# Editing an antibody Fv against a Marinobacterium HMA domain

The target was an HMA (heavy-metal-associated) domain-containing protein from Marinobacterium.

Target sequence: MTHEYHFNLVGVSCGGCVKTIETRFAASGEVASAEFDLASKTVIVRTAASSEAIIDLIQDAGYNARLEE

Starting Fv: VH: QVQLQESGPGLVAPSQSLSITCTVSGFSVSDSRFNWVRQPPGKGLEWLGMIGISGRTNYNSALKSRLSISKDNSKSQVFLKMNSLHTDDTARYYCARTRYGTIEYWGQGTTVTVSS VL: DIVLTQSPASLSASVGETVTITCRASGNINLLIAWYQQKQGKSPQLLVYYNDDLADGVPSRFSGSGSGTQYSLKINSLQPDDFGSYYCQHTAKESTFGGGTKLEIK

Predicted starting complex, target first:
């Protein structure tokens, strides 16, 4: 089953941050799609994985994320 | 109910190796990032390292040549190994689970004394 | 490598007072900070994460704030149960803790 998660990114300030996270997402094979908005510091992720697994990938990239309601 | 229980040797001689097992119940080890943190008697907290959901590890750079963290998802266990012990490695060792990107659940810790 | 300098190292205060503990980072940590309380003989407990979010069950008299390299934990109206040690943590790839602040009665 595919979930849609909305995250607020923490520790992100630039486009290089987004590319680092995207690289980690791609390497994992866990992310079906990710739509970033750097101005609002958010990302919408579609995945079969848990939200904790996605947060773990963001942490591996050097950042953090808060799951929205 | 989430529980983390550390089990270690208690007393170890200098130059030997330390092995500590964290046994996890109430959730799957495969679902969370885990950290090891130690605290020498009367002193502050020192982060040792972590193991992520994918099995990726990262270590305190000052200690990484002596540390190894691993896990066994089928046994619900996380492991810490530290080589070449010194008396300064005497501490309480904690296993801790990350939730929402932050350490939220701590074990009781296990005390390890390094003494001849 | 980020170094966290926590101050003061110890602090004496009375019940009902307001205290502030600071954590200064050697470089910009972009709100990637958490605060923990540790009572004597106990494991640490999370108080604040992401700079200013309270953990579940933490009273609102605790608050975190800051940006860049300067961060603070404020405790309003100290209660007897608040005495103990407090630690900040940089919650990044390689994590570090501050040196701690011991908060004592009187």

The site spanned an acidic helix carrying Glu52, Asp56, Gln59 and Asp60, a loop at Gly62 and Tyr63, and strand residues including Val10 and Asn64 to Arg66. VH faced the helix, where its Arg33 formed salt bridges with Asp56 and Asp60, while VL covered the loop and strands.

Binder residues are marked VH or VL and numbered sequentially along each chain; unmarked residues belong to the target. Binding was never measured, and every structure and outcome here came from computational prediction. Each mutant was built on the running best and compared with it.

## 1. VL Thr91→Asp

VL Thr91→Asp sharply decreased predicted affinity. The threonine, in CDR-L3, had only grazed Asn64. The mutant had no reliable pose, so its contacts could not explain the loss, and the starting design was kept.

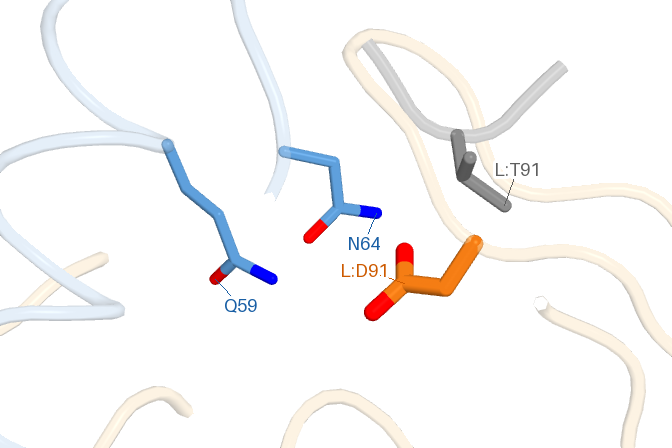
VL Thr91→Asp near Gln59 and Asn64, with the old side chain gray, the new one orange and target residues blue. Each close-up shows one of several predicted models, with close polar atoms joined by dashes; some don't hold up in repeat predictions, and the text doesn't count them.

## 2. VL Lys93→Arg

With VL Lys93→Arg, predicted affinity fell steeply. The CDR-L3 lysine had rested against Gly62, whereas the mutant could not be placed with confidence. Keeping the positive charge was not enough, and lysine stayed.

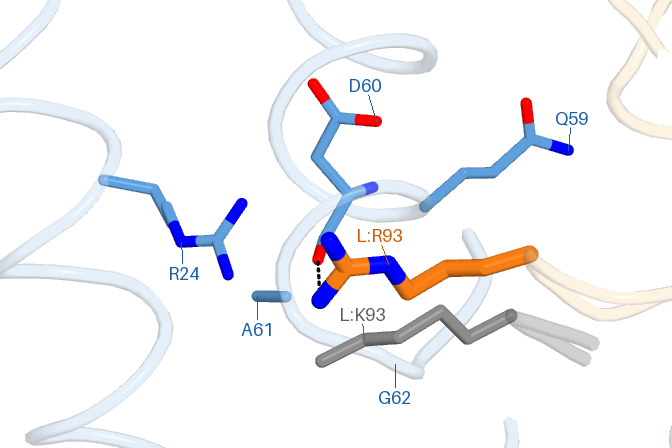
VL Lys93→Arg with Asp60, Ala61 and Gly62.

## 3. VH Tyr100→Arg

VH Tyr100→Arg increased predicted affinity and became the running best. Both residues at this CDR-H3 position hydrogen-bonded to Glu52 through their backbone, and VH Ile53 lost its packing on Glu52. These contacts did not explain the gain. A positive charge may have suited the acidic helix, although the arginine formed no salt bridge.

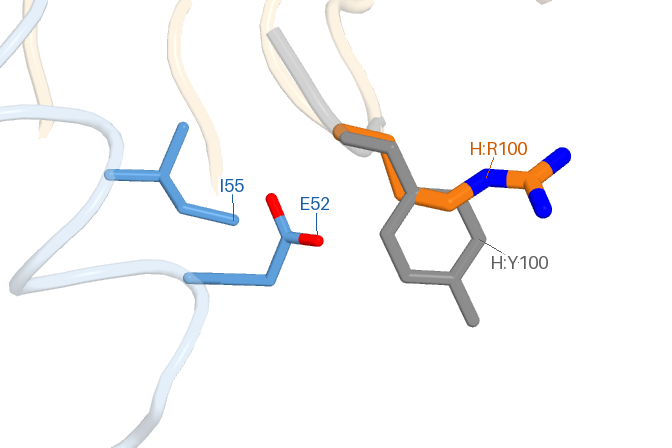
VH Tyr100→Arg beside Glu52 and Ile55.

## 4. VH Ile53→Thr

Predicted affinity decreased with VH Ile53→Thr, so the edit was dropped. In CDR-H2, threonine kept the packing on Ala53 and Asp56 and the backbone hydrogen bond to Asp56, and added a side-chain bond to that residue. VH Arg56 also gained a salt bridge with Asp60. However, VL Asn30 lost its backbone bond to Gly11, and VL Lys93 lost contact with Asp60 and Gly62. These distant losses may have outweighed the local gains.

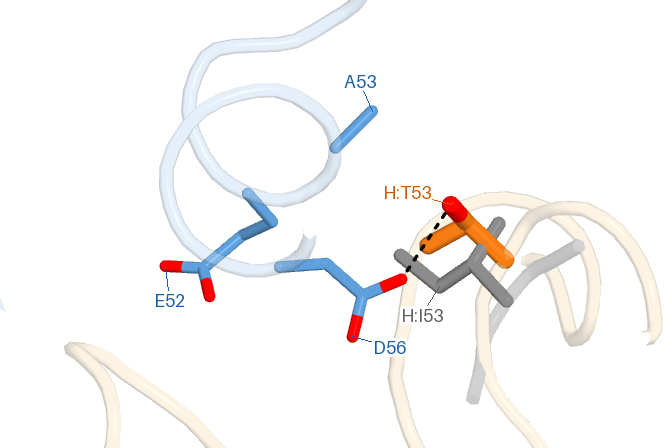
VH Ile53→Thr with Glu52, Ala53 and Asp56.

## 5. VH Gly101→Leu

VH Gly101→Leu caused a large decrease in predicted affinity and was discarded. The backbone of this CDR-H3 glycine had hydrogen-bonded to Gln59 and Asn64. Leucine packed against Tyr63 and Asn64 instead, the pose shifted, and VL Asn30 came away from Gly11. The close backbone approach probably left little room for a side chain.

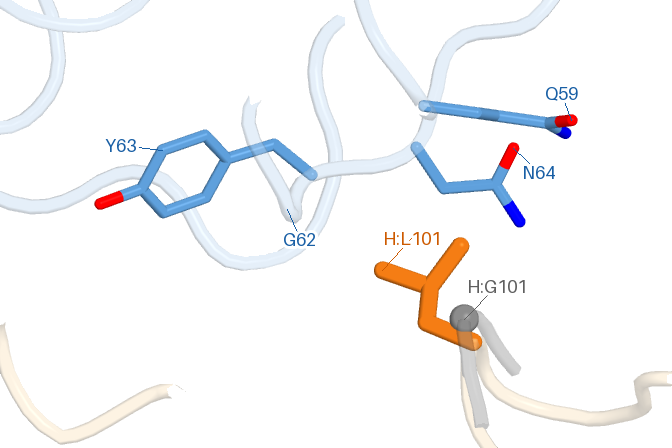
VH Gly101→Leu near Gln59, Tyr63 and Asn64, with the old binder overlaid on the new pose.

## 6. VL Asp53→Asn

After VL Asp53→Asn, predicted affinity dropped sharply and no dependable pose emerged. The CDR-L2 aspartate had formed a salt bridge with Arg66. Asparagine is similar in size but neutral, which suggested that the charge mattered. Aspartate was retained.

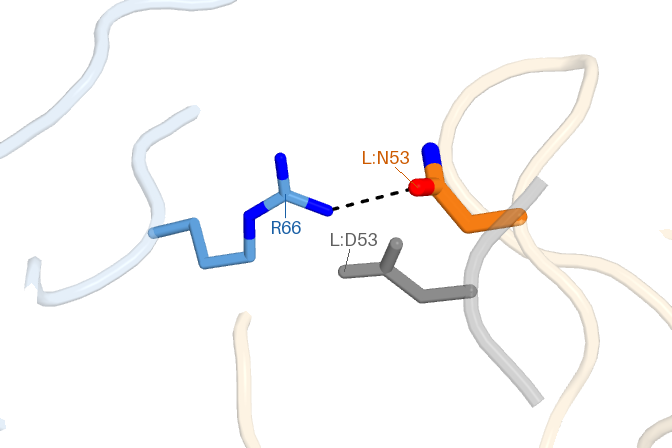
VL Asp53→Asn beside Arg66.

## 7. VH Arg56→Tyr / VL Leu32→Phe

Together, VH Arg56→Tyr / VL Leu32→Phe increased predicted affinity, and both edits were carried forward. In CDR-H2, tyrosine kept the packing on Asp60 while removing a positive charge that had sat close to Arg24. In CDR-L1, phenylalanine packed on Val10 and Asn64 but gave up leucine's contacts with Gly11 and Tyr63.

Elsewhere, VH Arg33 gained a hydrogen bond to Gln59, VL Asn30 left Gly11, and the backbone of VL Thr91 bonded to Asn64 as that of VH Gly101 let go of it. Reduced repulsion and aromatic packing were both plausible causes, but neither edit could be credited alone.

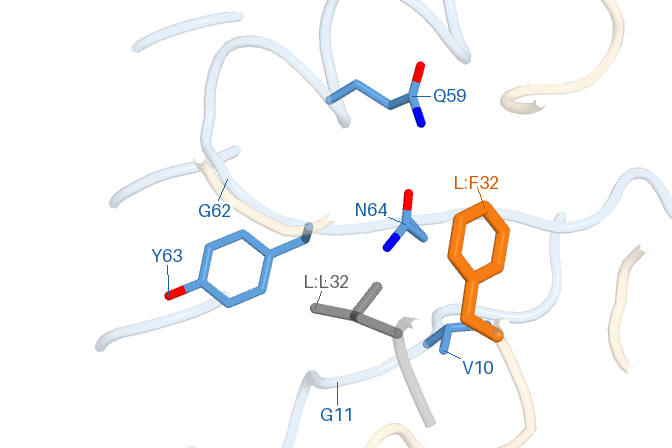
VL Leu32→Phe among Val10, Gly11, Tyr63 and Asn64.

## 8. VH Met50→Lys / VH Ser54→Gln

VH Met50→Lys / VH Ser54→Gln greatly decreased predicted affinity, and neither edit was kept. In CDR-H2, the methionine had only brushed Asp60, while the serine had hydrogen-bonded to Arg24. An added charge or a longer polar side chain could have disturbed the fit, but the pose was too uncertain to tell.

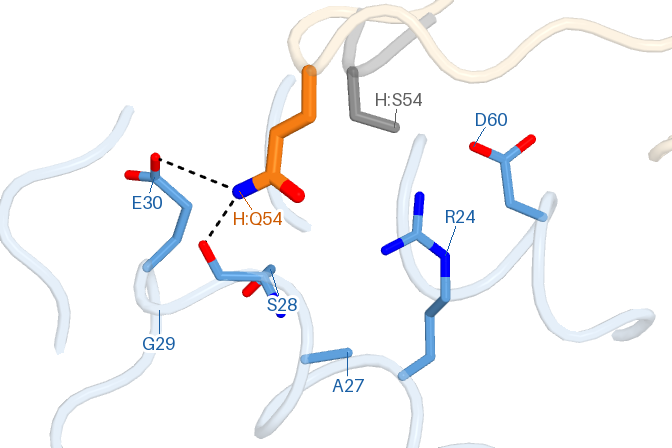
VH Ser54→Gln with Arg24 and Asp60.

## 9. VL Lys93→Arg

Repeated on the current running best, VL Lys93→Arg again lowered predicted affinity by a wide margin and was rejected. Lysine now lay in only faint contact with Gly62, and arginine just reached Ala61 and Gly62. So small a difference did not account for the loss.

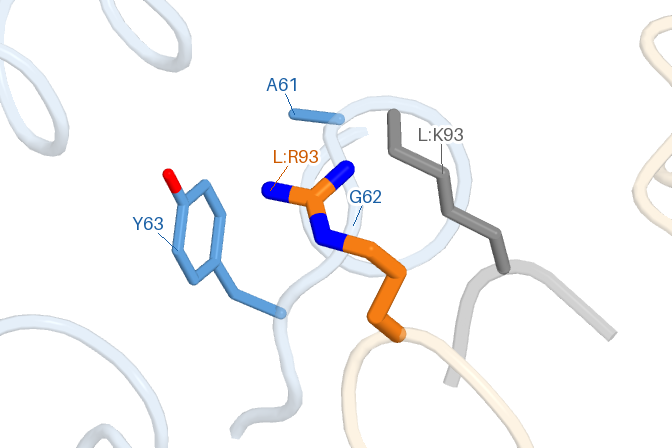
VL Lys93→Arg beside Ala61, Gly62 and Tyr63.

## 10. VH Gly101→Ile

Predicted affinity fell heavily with VH Gly101→Ile. Glycine had held a backbone hydrogen bond to Gln59, whereas the mutant had no trustworthy pose. Isoleucine branches close to the backbone and may have crowded this spot, so glycine stayed.

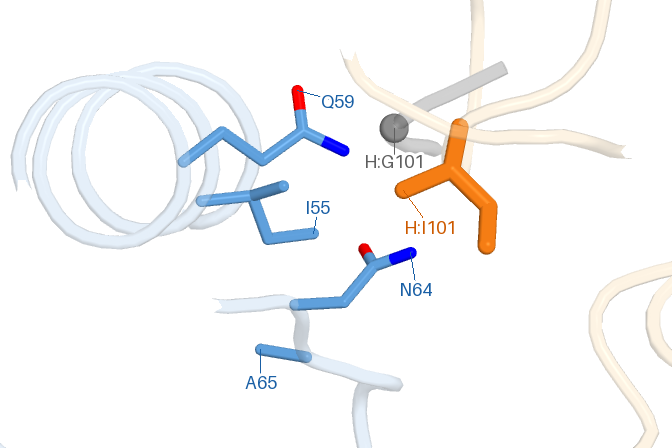
VH Gly101→Ile with Ile55, Gln59 and Asn64.

## 11. VH Arg33→Tyr / VL Asp53→Gln

The pair VH Arg33→Tyr / VL Asp53→Gln brought a steep decrease in predicted affinity and was set aside. The CDR-H1 arginine had formed salt bridges with Asp56 and Asp60 and hydrogen bonds to Gln59 and the Asp56 backbone. The aspartate had paired with Arg66. Neutralizing both probably removed the charged anchors of the interface, though no reliable pose was obtained and the two effects could not be separated.

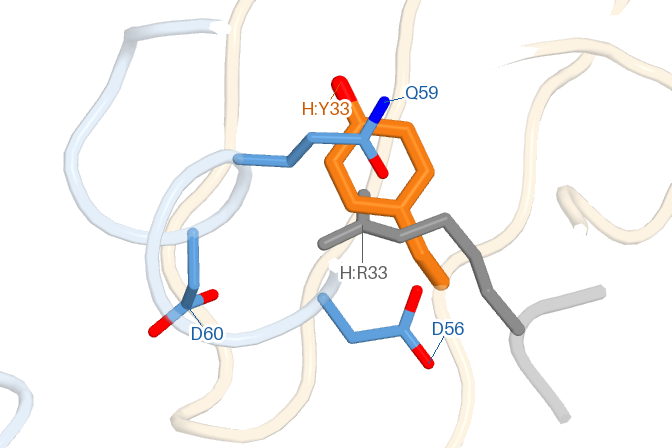
VH Arg33→Tyr facing Asp56, Gln59 and Asp60.

## 12. VH Gly101→Arg

VH Gly101→Arg strongly decreased predicted affinity, leaving the running best unchanged. The glycine backbone had bonded to Gln59, but the mutant's placement was uncertain. A charged side chain had now fared as poorly as the hydrophobic ones, pointing to a need for glycine's small size or flexibility.

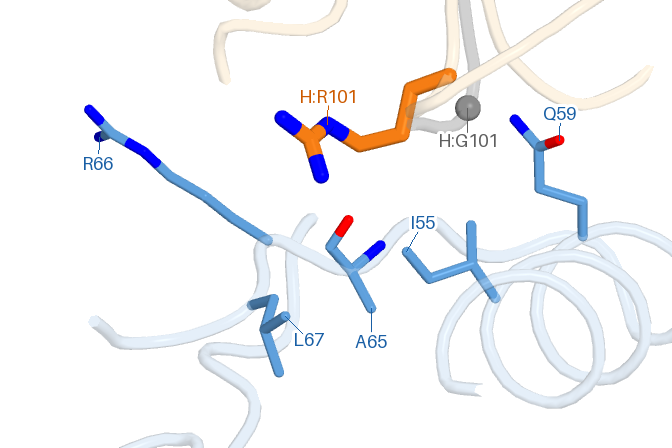
VH Gly101→Arg near Ile55, Gln59 and Ala65, with the mutant overlaid on the earlier pose.

## 13. VH Tyr56→Trp

With VH Tyr56→Trp, predicted affinity decreased markedly, and tyrosine was kept. Tyrosine had packed on Asp60; tryptophan spread across Asp56, Gln59 and Asp60 and hydrogen-bonded to Asp56. The pose shifted, and VH Arg33 moved toward Glu52, losing its salt bridge with Asp60 and its bond to the Asp56 backbone. The larger ring apparently made its contacts at that arginine's expense.

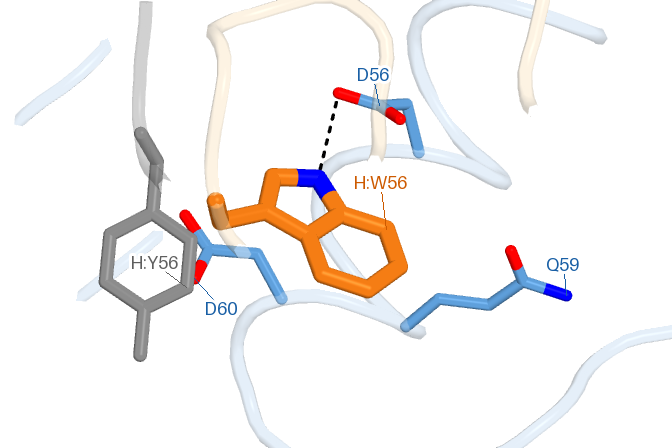
VH Tyr56→Trp against Asp56, Gln59 and Asp60.

## 14. VL Thr91→Asp

On this background, VL Thr91→Asp increased predicted affinity and became the running best. Aspartate kept threonine's backbone hydrogen bond to Asn64. Around it, VL Asn30 gained a bond to the Leu9 backbone, VL Phe32 packed on Asn8, and VH Gly101 switched its backbone bond from Gln59 to Asn64. VH Arg33 and VH Ile53 lost some packing on the helix.

The benefit seemed indirect, perhaps from better seating on the strands. The same edit had decreased predicted affinity in the starting design, so its effect depended on one or more of the edits adopted since.

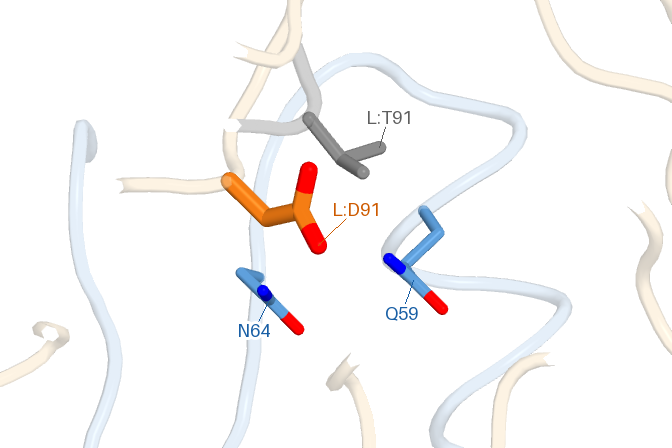
VL Thr91→Asp beside Gln59 and Asn64.

## 15. VH Tyr56→His / VL Ile29→Leu

VH Tyr56→His / VL Ile29→Leu left predicted affinity essentially unchanged, and the running best stood. Tyrosine had by now packed on both Arg24 and Asp60, while histidine reached only Asp60. In CDR-L1, isoleucine and leucine each just skimmed Val10. Both edits may have been tolerated, although opposing effects could have cancelled.

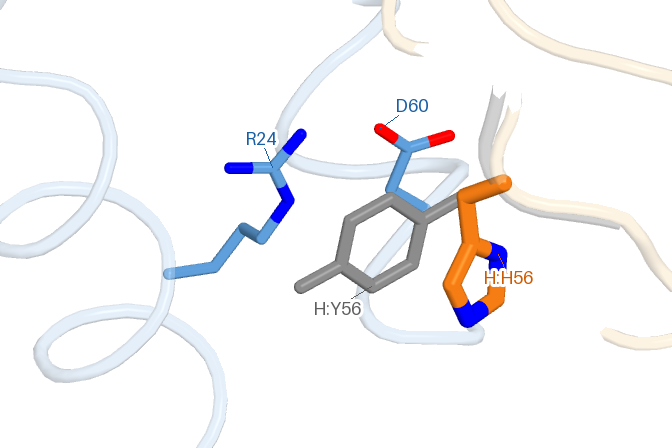
VH Tyr56→His with Arg24 and Asp60.

## 16. VL Asp91→Arg

Predicted affinity plunged with VL Asp91→Arg, and aspartate was retained. Instead of the backbone bond to Asn64, arginine formed salt bridges with Asp56 and Asp60 and a hydrogen bond to Gln59. The pose shifted, and VH Arg33 and VH Ile53 lost their hydrogen bonds to Asp56. The new arginine probably competed for a patch that VH Arg33 already served.

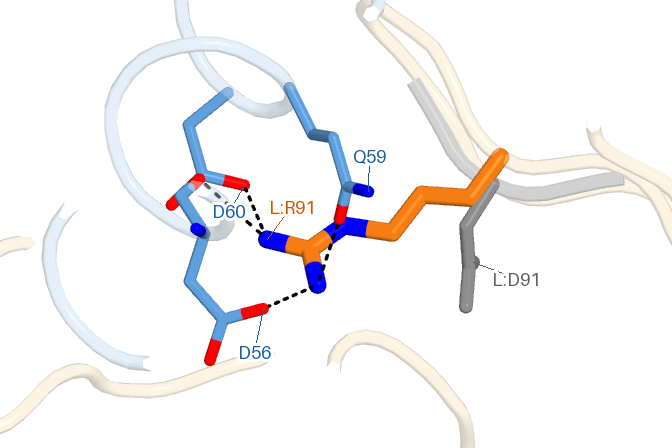
VL Asp91→Arg near Asp56, Gln59 and Asp60, with the old binder overlaid on the new pose.

## What the predictions favored

The best design overall was mutant 14, carrying VH Arg56→Tyr / VH Tyr100→Arg / VL Leu32→Phe / VL Thr91→Asp. Its predicted affinity was far higher than that of the starting Fv, and its interface was modelled with confidence.

Final Fv: VH: QVQLQESGPGLVAPSQSLSITCTVSGFSVSDSRFNWVRQPPGKGLEWLGMIGISGYTNYNSALKSRLSISKDNSKSQVFLKMNSLHTDDTARYYCARTRRGTIEYWGQGTTVTVSS VL: DIVLTQSPASLSASVGETVTITCRASGNINLFIAWYQQKQGKSPQLLVYYNDDLADGVPSRFSGSGSGTQYSLKINSLQPDDFGSYYCQHDAKESTFGGGTKLEIK

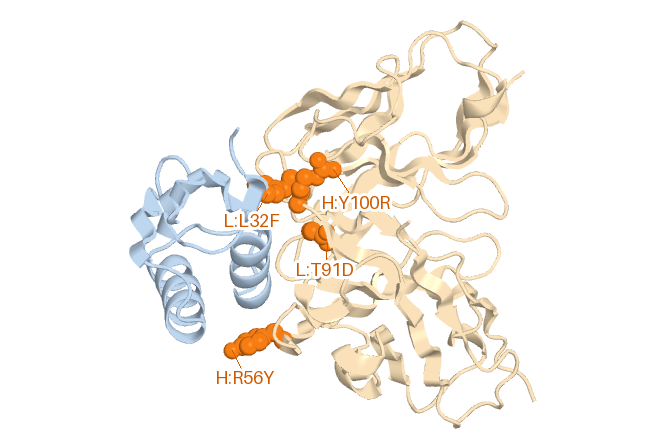
The final complex, with the target pale blue, the binder pale orange and side chains that differ from the start as orange spheres.

The predictions favored complementary charges on both sides of the site: VH Arg33 against Asp56 and Asp60, and VL Asp53 against Arg66. Between them, they favored glycine at VH 101, whose backbone bonded to Asn64, as did that of VL Asp91. Aspartate at VL 91 helped only in the later background.

Along the helix, the preferred residues were arginine at VH 100 and isoleucine at VH 53, with VH Ser54 and a single ring at VH 56 meeting Arg24 and Asp60. The strands were covered by the aromatic VL Phe32 and VL Tyr50, and lysine was preferred at VL 93 beside Gly62. The individual contributions of VH Tyr56 and VL Phe32 remained unresolved.

The predictions argued against neutralizing the salt bridges, placing a bulky side chain at VH 101, or using arginine at VL 93. They also disfavored tryptophan at VH 56 and arginine at VL 91, whose extra contacts with the acidic helix came at the cost of those already holding the Fv in place.